The site on this target, a bacterial protein with a cyclic nucleotide-binding domain, poses a problem of mixed chemistry. Its helices and loops expose hydrophobic side chains among acidic and basic ones, so a binder must cover greasy surface without stripping water from charges that then have no partner.

Target sequence: MNTSIWTDIFKYKKHINIIEILRDIPVFEGLSKLDLLKISKLLHLRQYKKDEFIFREKEPGESMYIIKSGSIEITKCIKKETVTLSSLEKGSFFGEISLVDSDSRSATAKAKEDTQLLGFFRADLMHLIDRNPRLASFILYQLSRVLGKRLRVLDASISNHHVPTHQ

The starting design is a two-helix minibinder of 70 residues: PSSFKEIIQSQIRQYKSLIELLRQALRRGKDDDDDDDDDDDDDNKEMRKQVRKRIRELHRRIAILRKLIQ

This is the structural model for those sequences.
Amino acid sequence: MNTSIWTDIFKYKKHINIIEILRDIPVFEGLSKLDLLKISKLLHLRQYKKDEFIFREKEPGESMYIIKSGSIEITKCIKKETVTLSSLEKGSFFGEISLVDSDSRSATAKAKEDTQLLGFFRADLMHLIDRNPRLASFILYQLSRVLGKRLRVLDASISNHHVPTHQ
Amino acid sequence: PSSFKEIIQSQIRQYKSLIELLRQALRRGKDDDDDDDDDDDDDNKEMRKQVRKRIRELHRRIAILRKLIQ
């Protein structure tokens, strides 16, 4: 009896669903299906109930999150008032700054409903640099594009528009 | 305001960290390729070229950002 084969088949089907979500994430744009499979195995499923906080402004950040189901509200405290920066749905991502910046979270993320997230941790990216530098280079290149788009918007406008932590 | 300067300083920090991580990945990729022998394969050679070009662009953007907060 070869129960490990059935376990592998079930895990493979789970990763196929995740791969479809990953294809639309800009940080992973252009990766092959095999590379996306490698990424999906690094992801950590997290579950949150409505109104639970994923992280708060000023907390140490260590991960990016991809929304598998549910929705997320991104807020920031500006002049003692909570301002909603964005509302994110399935297939969106947030918190990606923490992959390259060990400083604190720049905004608060809260579940608007029961939500499932896929966490991609800075430590996983660091291990990937050692184990698969080609894939890590691709991800870091794409991340630089994502973060550069925010910079381009800031350069085009000196009017102090906020740079959100999400796409 | 200080919020604008803080945003710019954060972007500079992010770009500096990206540059360091990209350089680390370049070094690790060269070690895996064994070195100075033959041809690197064309895809790996092109990826490394694009990474080096991106590092130069990030340096240029850091210089622009520093002028904004002088």
């Amino acid at each position: 009896m070869n129960t490990s084969i059935w376990t592998d088949i079930f895990k493979y089907k789970k990763h196929i669903n995740i791969i479809e979500i990953l294809r639309d994430i800009p940080v992973f744009e252009g990766l092959s299906k095999l590379d996306l499979l490698k990424i999906s195995k690094l992801l950590h499923l997290r579950q949150y109930k409505k109104d639970e906080f994923i992280f708060r402004e000023k907390e140490p950040g260590e991960s990016m999150y991809i929304i598998k189901s549910g929705s997320i509200e991104i807020t920031k405290c500006i002049k003692k008032e909570t301002v909603t920066l964005s509302s994110l749905e399935k297939g969106s991502f947030f918190g990606e700054i923490s992959l390259v910046d060990s400083d604190s979270r720049s905004a608060t993320a809260k579940a608007k409903e029961d939500t499932q997230l896929l966490g991609f941790f800075r430590a996983d990216l660091m291990h990937l640099i050692d184990r698969n530098p080609r894939l890590a280079s691709f991800i870091l290149y794409q991340l630089s594009r994502v973060l550069g788009k925010r910079l381009r918007v800031l350069d085009a406008s000196i009017s102090n528009h906020h740079v959100p932590t999400h796409q | 305001p200080s919020s604008f300067k803080e945003i710019i300083q954060s972007q500079i920090r992010q770009y500096k960290s990206l540059i360091e991580l990209l350089r680390q990945a370049l070094r690790r990729g060269k070690d895996d390729d064994d070195d100075d022998d033959d041809d690197d394969d064309d895809d790996n050679k092109e990826m490394r070229k694009q990474v080096r070009k991106r590092i130069r662009e990030l340096h240029r953007r850091i210089a622009i950002l520093r002028k904004l907060i002088q």

All structures and outcomes here are computed, so every statement about binding is a prediction and none is a measurement. Residues numbered up to 70 belong to the binder, and all higher numbers to the target. Each round mutates the current lead, initially the starting design, and is compared with it.

## Round 1: Arg61

The first mutation puts methionine in place of Arg61, which lies on the binder's second helix against the target's Leu151. Predicted affinity falls, and the starting design remains the lead.

Met61 finds no steady partner, although Leu58 now meets Ser144. Methionine might seem a natural match for leucine, and the contacts do not explain why it fares worse.

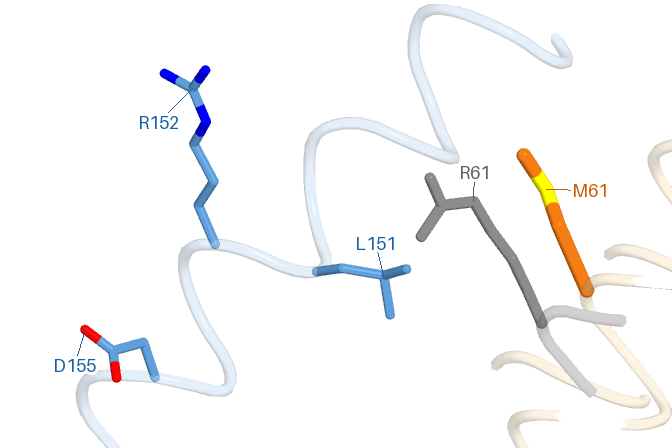
Methionine in place of Arg61 near Leu151, Arg152 and Asp155, with the old side chain gray, the new one orange and target residues blue. Only one of the repeated predictions is pictured each time, with dashes for its possible hydrogen bonds; the discussion ignores those that don't recur across predictions.

## Round 2: Asp32

Lysine goes in place of Asp32, a first-helix residue that only grazes Pro133. The result is a predicted gain, and this variant becomes the current lead.

Lys32 lies against Arg131 and Pro133, and Leu58 again meets Ser144. Lysine's long, slender chain probably reaches surface that aspartate cannot, and removing a negative charge near the target's Asp130 may also help.

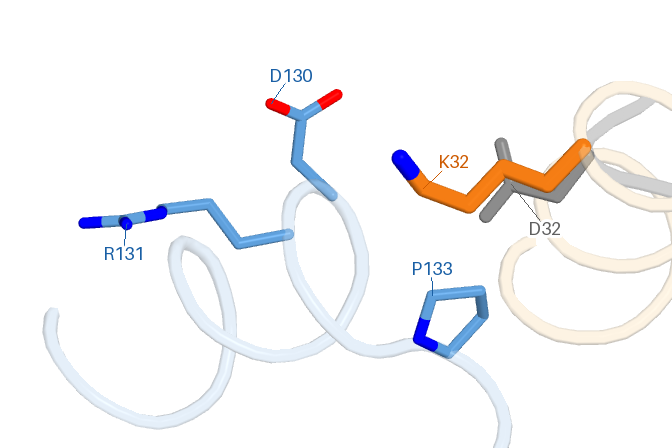
Lysine in place of Asp32, with Asp130, Arg131 and Pro133.

## Round 3: Ile7, Ser17 and Leu58

This round combines leucine in place of Ile7, alanine in place of Ser17 and tyrosine in place of Leu58. Ile7 touches Leu154, Ser17 hydrogen-bonds to the Val100 backbone, and Leu58 rests on Ser144. Predicted affinity falls sharply, so the lead is kept.

The model cannot place the variant reliably. Alanine lacks serine's hydroxyl and tyrosine may crowd Ser144, but the effects cannot be separated.

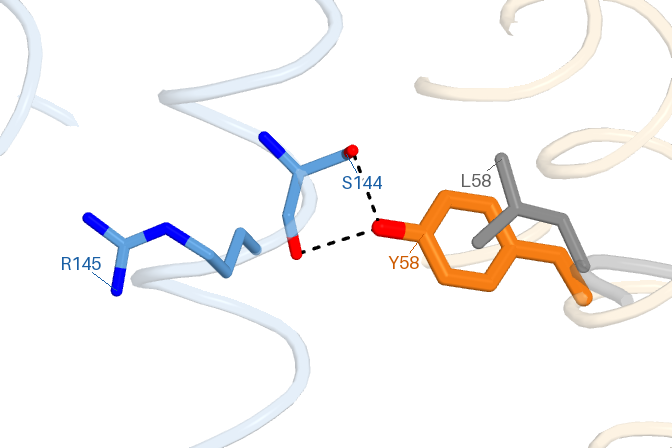
Tyrosine in place of Leu58, with Ser144 and Arg145.

## Round 4: Ser17, Val51 and Leu68

Asparagine goes in place of Ser17, the partner of Val100; threonine in place of Val51, which skims Ser137; and arginine in place of Leu68, which contacts Ile158. Predicted affinity rises, and all three mutations enter the current lead.

Asn17 keeps the backbone hydrogen bond, Thr51 hydrogen-bonds to Ser137, and Arg68 forms a salt bridge with Asp155. Elsewhere, Ile8, Gln11 and Leu18 gain hydrophobic partners, while Leu21 leaves Val100 and Met47 leaves Ser137 and Phe138. Better pairing of polar groups plausibly helps, though no single mutation can be credited.

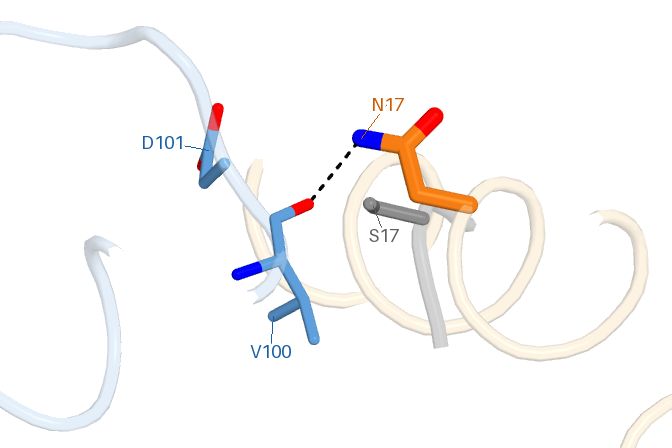
Asparagine in place of Ser17, with Val100 and Asp101.

## Round 5: Ala25, Met47 and Arg54

The mutations are methionine in place of Ala25, aspartate in place of Met47 and threonine in place of Arg54. Ala25 sits on Pro133, Met47 covers Pro133 and Arg134, and Arg54 hydrogen-bonds to Ser137 while lying along Tyr141. A large predicted loss leaves the lead unchanged.

Met25 touches Ile129, Pro133, Ala136, Ser137 and Leu140, but Asp47 and Thr54 hardly reach the target, and Ile8, Gln11 and Leu22 lose contacts. The bulkier residue at 25 may wedge the partners apart.

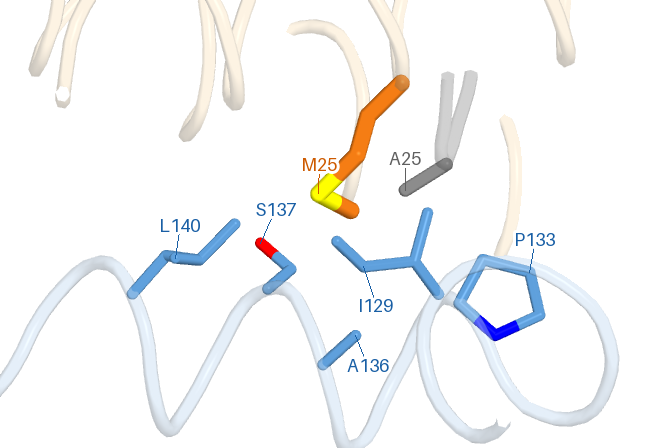
Methionine in place of Ala25, with Ile129, Pro133, Ala136, Ser137 and Leu140.

## Round 6: Arg54

Here the only mutation is phenylalanine in place of Arg54, the partner of Ser137 and Tyr141. Predicted affinity holds about level, and the lead keeps arginine.

Phe54 still lies against Tyr141 but cannot hydrogen-bond to Ser137. Either that bond contributes little or aromatic packing makes up for it.

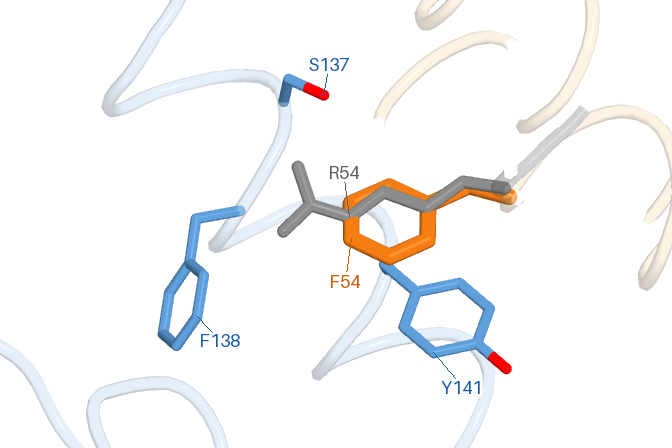
Phenylalanine in place of Arg54, with Ser137, Phe138 and Tyr141.

## Round 7: Gln24, Ala25 and Glu57

Glutamate goes in place of Gln24, which brushes Met126 and Ile129; lysine in place of Ala25, on Pro133; and serine in place of Glu57, on Tyr141. Predicted affinity falls steeply, and none is retained.

No dependable binding arrangement emerges. Two new charges beside a largely hydrophobic patch could be costly, as could shortening residue 57.

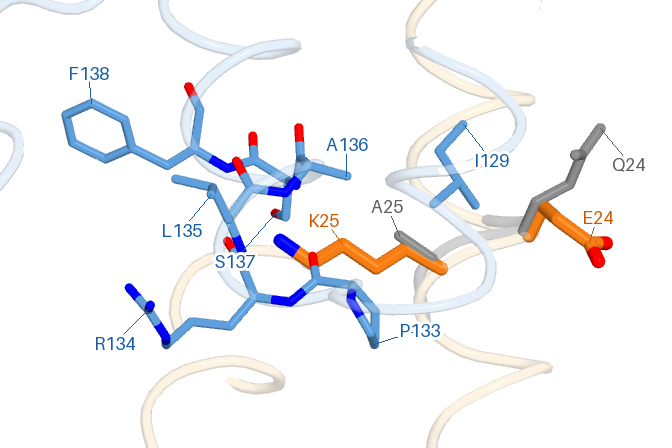
Lysine in place of Ala25 and glutamate in place of Gln24, laid onto the earlier design's pose near Ile129, Pro133 and Ser137.

## Round 8: Asn17, Lys32 and Arg68

This variant has glutamine in place of Asn17, arginine in place of Lys32 and isoleucine in place of Arg68. The old residues hydrogen-bond to the backbones of Val100 and Arg131 and pair with Asp155, respectively. The outcome is a predicted loss, and the lead stands.

Gln17 touches Val100 without the hydrogen bond, while Arg32 and Ile68 make no lasting contact. The missing polar links are a likely cause: even conservative substitutions change reach and geometry.

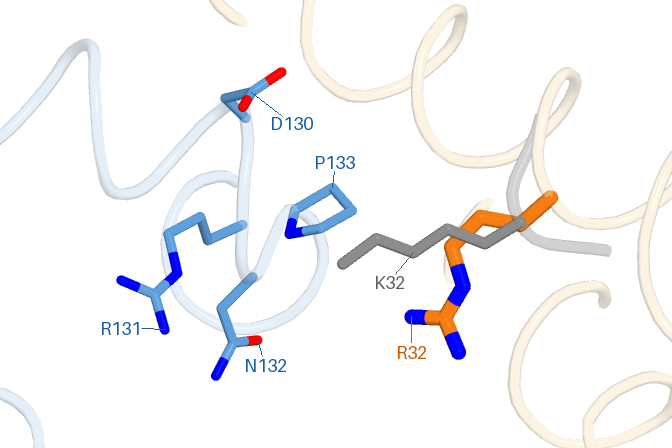
Arginine in place of Lys32, with Asp130, Arg131, Asn132 and Pro133.

## Round 9: Arg13, Ala25 and Gly29

Lysine goes in place of Arg13, which forms salt bridges with Asp101 and Asp103. It comes with lysine in place of Ala25, on Pro133, and asparagine in place of Gly29, at that proline's edge. The predicted loss is large, and the variant is dropped.

Its position on the target is uncertain. Lysine may span the aspartates less well than arginine, but enlarging residue 25 is a feature shared with rounds 5 and 7.

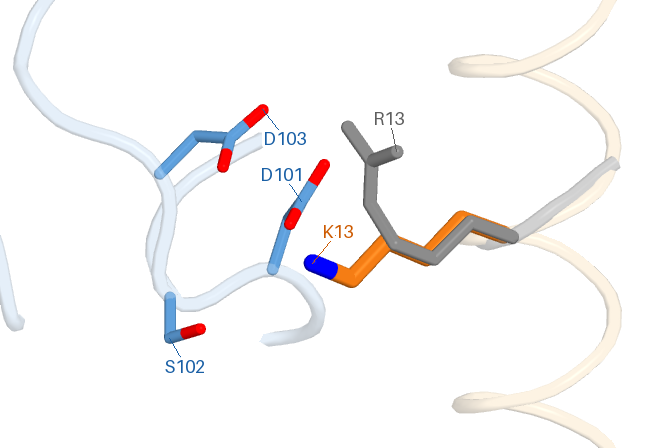
Lysine in place of Arg13, laid onto the earlier design's pose beside Asp101, Ser102 and Asp103.

## Round 10: Leu18, Met47 and Arg54

Arginine goes in place of Leu18, which nestles among Val100, Leu140 and Ser144. The other mutations are tyrosine in place of Met47, on Pro133 and Arg134, and glutamine in place of Arg54, on Ser137 and Tyr141. Predicted affinity falls a long way, so the lead stays.

The model settles on no trustworthy complex. Burying a charge at 18 is the chief suspect, although this round does not isolate it.

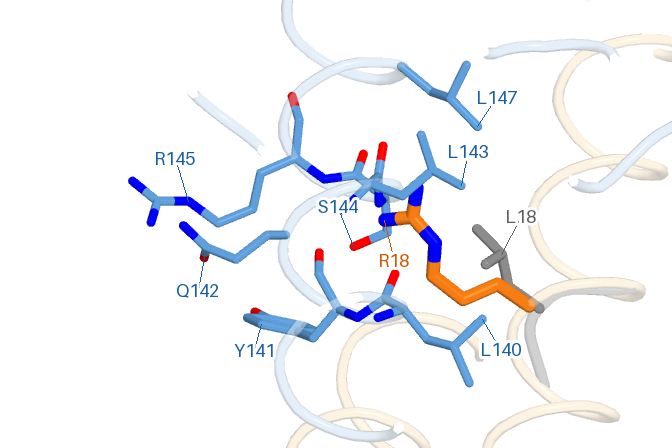
Arginine in place of Leu18, laid onto the earlier design's pose near Leu140, Leu143, Ser144 and Leu147.

## Round 11: Ala25

Glutamate in place of Ala25, the residue against Pro133, is tested alone. It brings a large predicted loss and is discarded.

Again the binder cannot be placed with confidence. Glutamate adds both bulk and charge. Since the variants carrying uncharged methionine or positive lysine here also fare badly, limited room is the simplest common explanation.

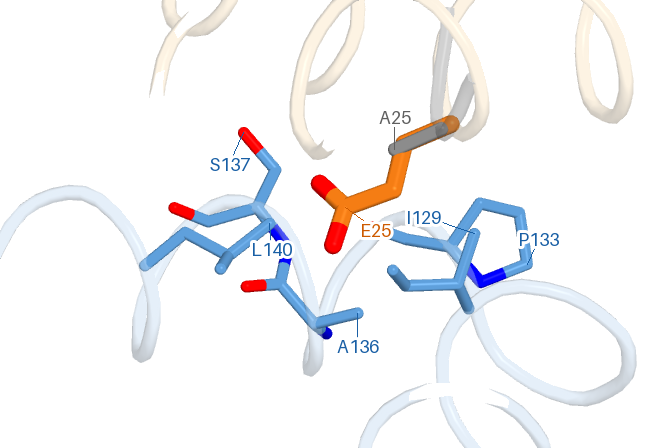
Glutamate in place of Ala25, laid onto the earlier design's pose among Ile129, Pro133, Ala136, Ser137 and Leu140.

## Round 12: Leu22, Glu57 and Arg61

The mutations are glutamate in place of Leu22, threonine in place of Glu57 and tyrosine in place of Arg61. Leu22 contacts Ser137 and Leu140, Glu57 rests on Tyr141, and Arg61 now hydrogen-bonds to Tyr141 and Ser144. Predicted affinity falls markedly, and the lead is retained.

Glu22 keeps only Leu140, Thr57 loses touch, and Tyr61 lies on Gly148 and Leu151. Tyr15 takes over Leu147 from Gln11, and Ile8 leaves Leu151. A carboxylate against Leu140 is probably unfavorable, though the other mutations may contribute.

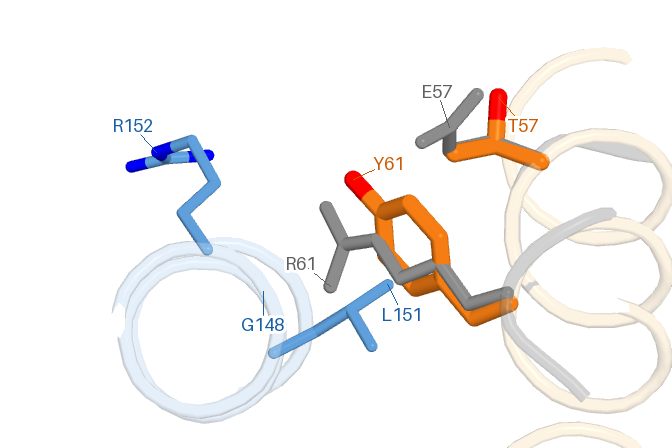
Tyrosine in place of Arg61 and threonine in place of Glu57, with the old binder laid onto the new pose near Gly148, Leu151 and Arg152.

## Round 13: Leu21

Phenylalanine goes in place of Leu21, which meets Met126, Ile129 and Leu140. There is no clear predicted change, so leucine stays.

Phe21 keeps those partners and also reaches Val100. The patch seems to accept a larger hydrophobic group without rewarding it.

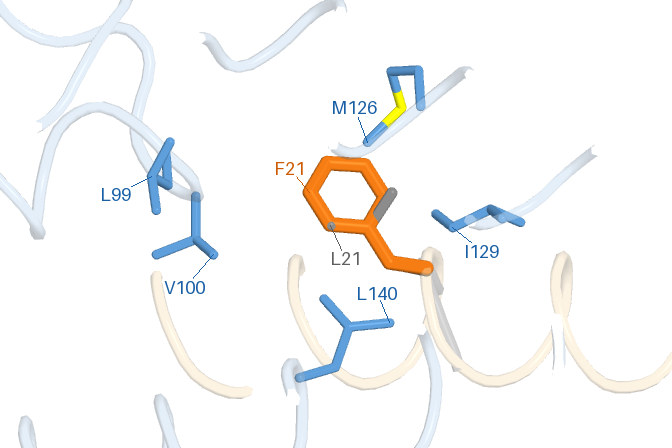
Phenylalanine in place of Leu21, with Leu99, Val100, Met126, Ile129 and Leu140.

## Round 14: Arg28

Serine goes in place of Arg28, which touches Pro133 and holds Asp130 through a salt bridge and a backbone hydrogen bond. Predicted affinity is essentially unchanged, and the lead keeps arginine.

Ser28 still touches Pro133 and hydrogen-bonds to the backbones of Ile129 and Asp130. These bonds may compensate for the salt bridge, which could be worth little if water competes for it.

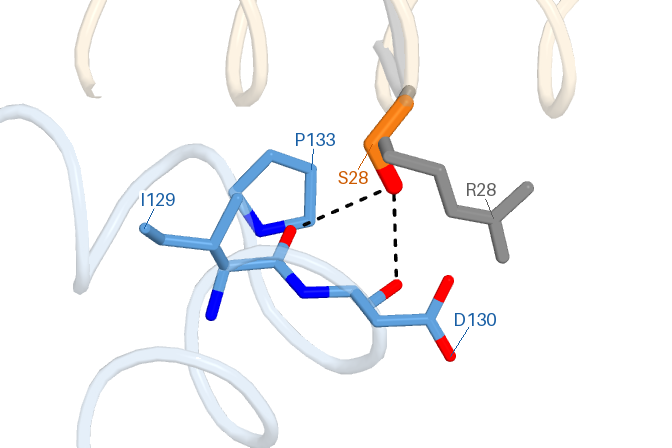
Serine in place of Arg28, with Ile129, Asp130 and Pro133.

## Round 15: Leu18, Met47 and Arg61

This round puts isoleucine in place of Leu18, alanine in place of Met47 and serine in place of Arg61. The old residues contact Val100, Leu140 and Ser144; Pro133 and Arg134; and Tyr141 and Ser144, respectively. Predicted affinity stays about the same, and the mutations are not adopted.

Ile18 preserves leucine's contacts, Ala47 keeps Arg134, and Ser61 disengages. Phe4 gains Leu154, and Tyr15 hydrogen-bonds to the backbones of Ser144 and Gly148, perhaps offsetting the lost contacts.

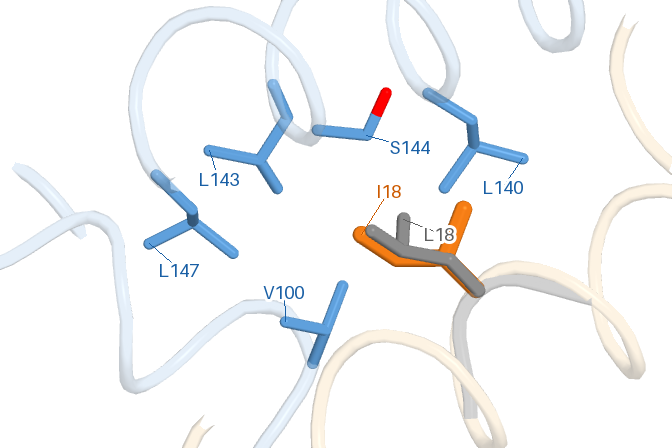
Isoleucine in place of Leu18, with Val100, Leu140, Leu143, Ser144 and Leu147.

## Round 16: Phe4, Gln14 and Lys32

Leucine goes in place of Phe4, on Ile158; tyrosine in place of Gln14, which touches Val100 and hydrogen-bonds to Asp101; and glutamate in place of Lys32, bonded to the Arg131 backbone. A predicted loss follows, and the lead stands.

Leu4 only grazes Asp155, Tyr14 lies against Ile97, Val100 and Leu147, and Glu32 has no stable partner. Gln11 and Asn17 lose their hydrogen bonds to target backbone, and Ile8 leaves Leu151. The added hydrophobic contact apparently cannot repay these losses.

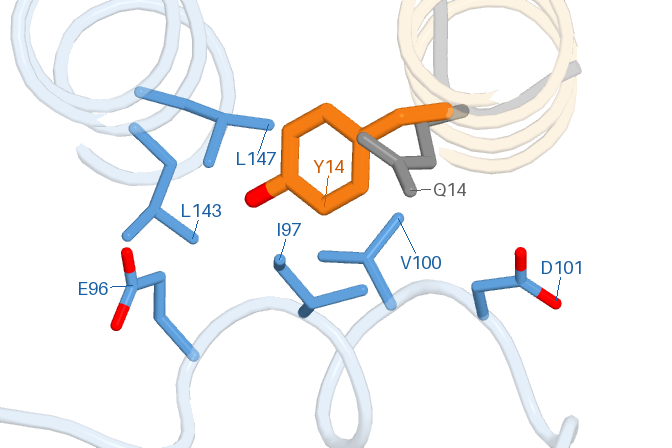
Tyrosine in place of Gln14, with Ile97, Val100, Asp101, Leu143 and Leu147.

## The final design

The best design overall is the lead from round 4: PSSFKEIIQSQIRQYKNLIELLRQALRRGKDKDDDDDDDDDDDNKEMRKQTRKRIRELHRRIAILRKRIQ

It carries Asn17, Lys32, Thr51 and Arg68, which together give a large predicted gain over the start and a confidently modelled interface.

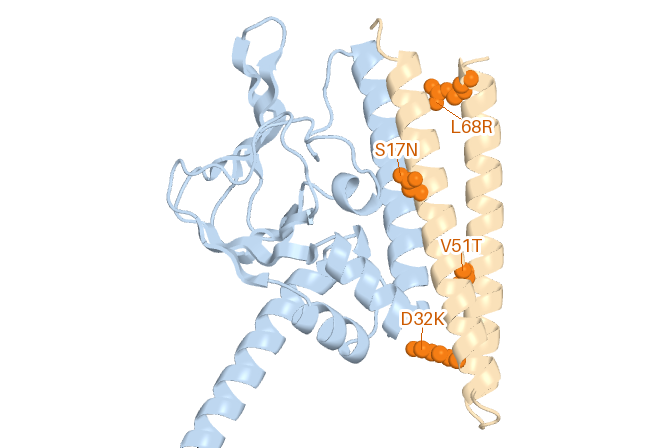
The final complex, with the target pale blue, the binder pale orange and the side chains that differ from the start as orange spheres.

## What the target wants

The predictions favor hydrophobic residues at binder positions 18, 21 and 22, covering the target surface around Val100, Met126, Ile129 and Leu140. Position 25, against Pro133, is best kept as small as alanine. Phe4, Ile7 and Ile8 extend the modelled packing to Ile158, Leu154 and Leu151.

Around this core, the predictions favor polar groups with the right reach: Lys32 for the Arg131 backbone, Asn17 for the Val100 backbone, Thr51 for Ser137 and Arg68 for Asp155. Only lysine's benefit is shown in isolation. Arg13 and Gln14 engage the acidic loop around Asp101, though neither is tested alone. Positions 28 and 54 tolerate quite different side chains that keep some contact, while the evidence at 61 is mixed.

The predictions argue against enlarging residue 25 and, less directly, against charges at 18 or 22, acidic residues at 32, and giving up hydrogen bonds around Val100 and Asp101 for extra bulk.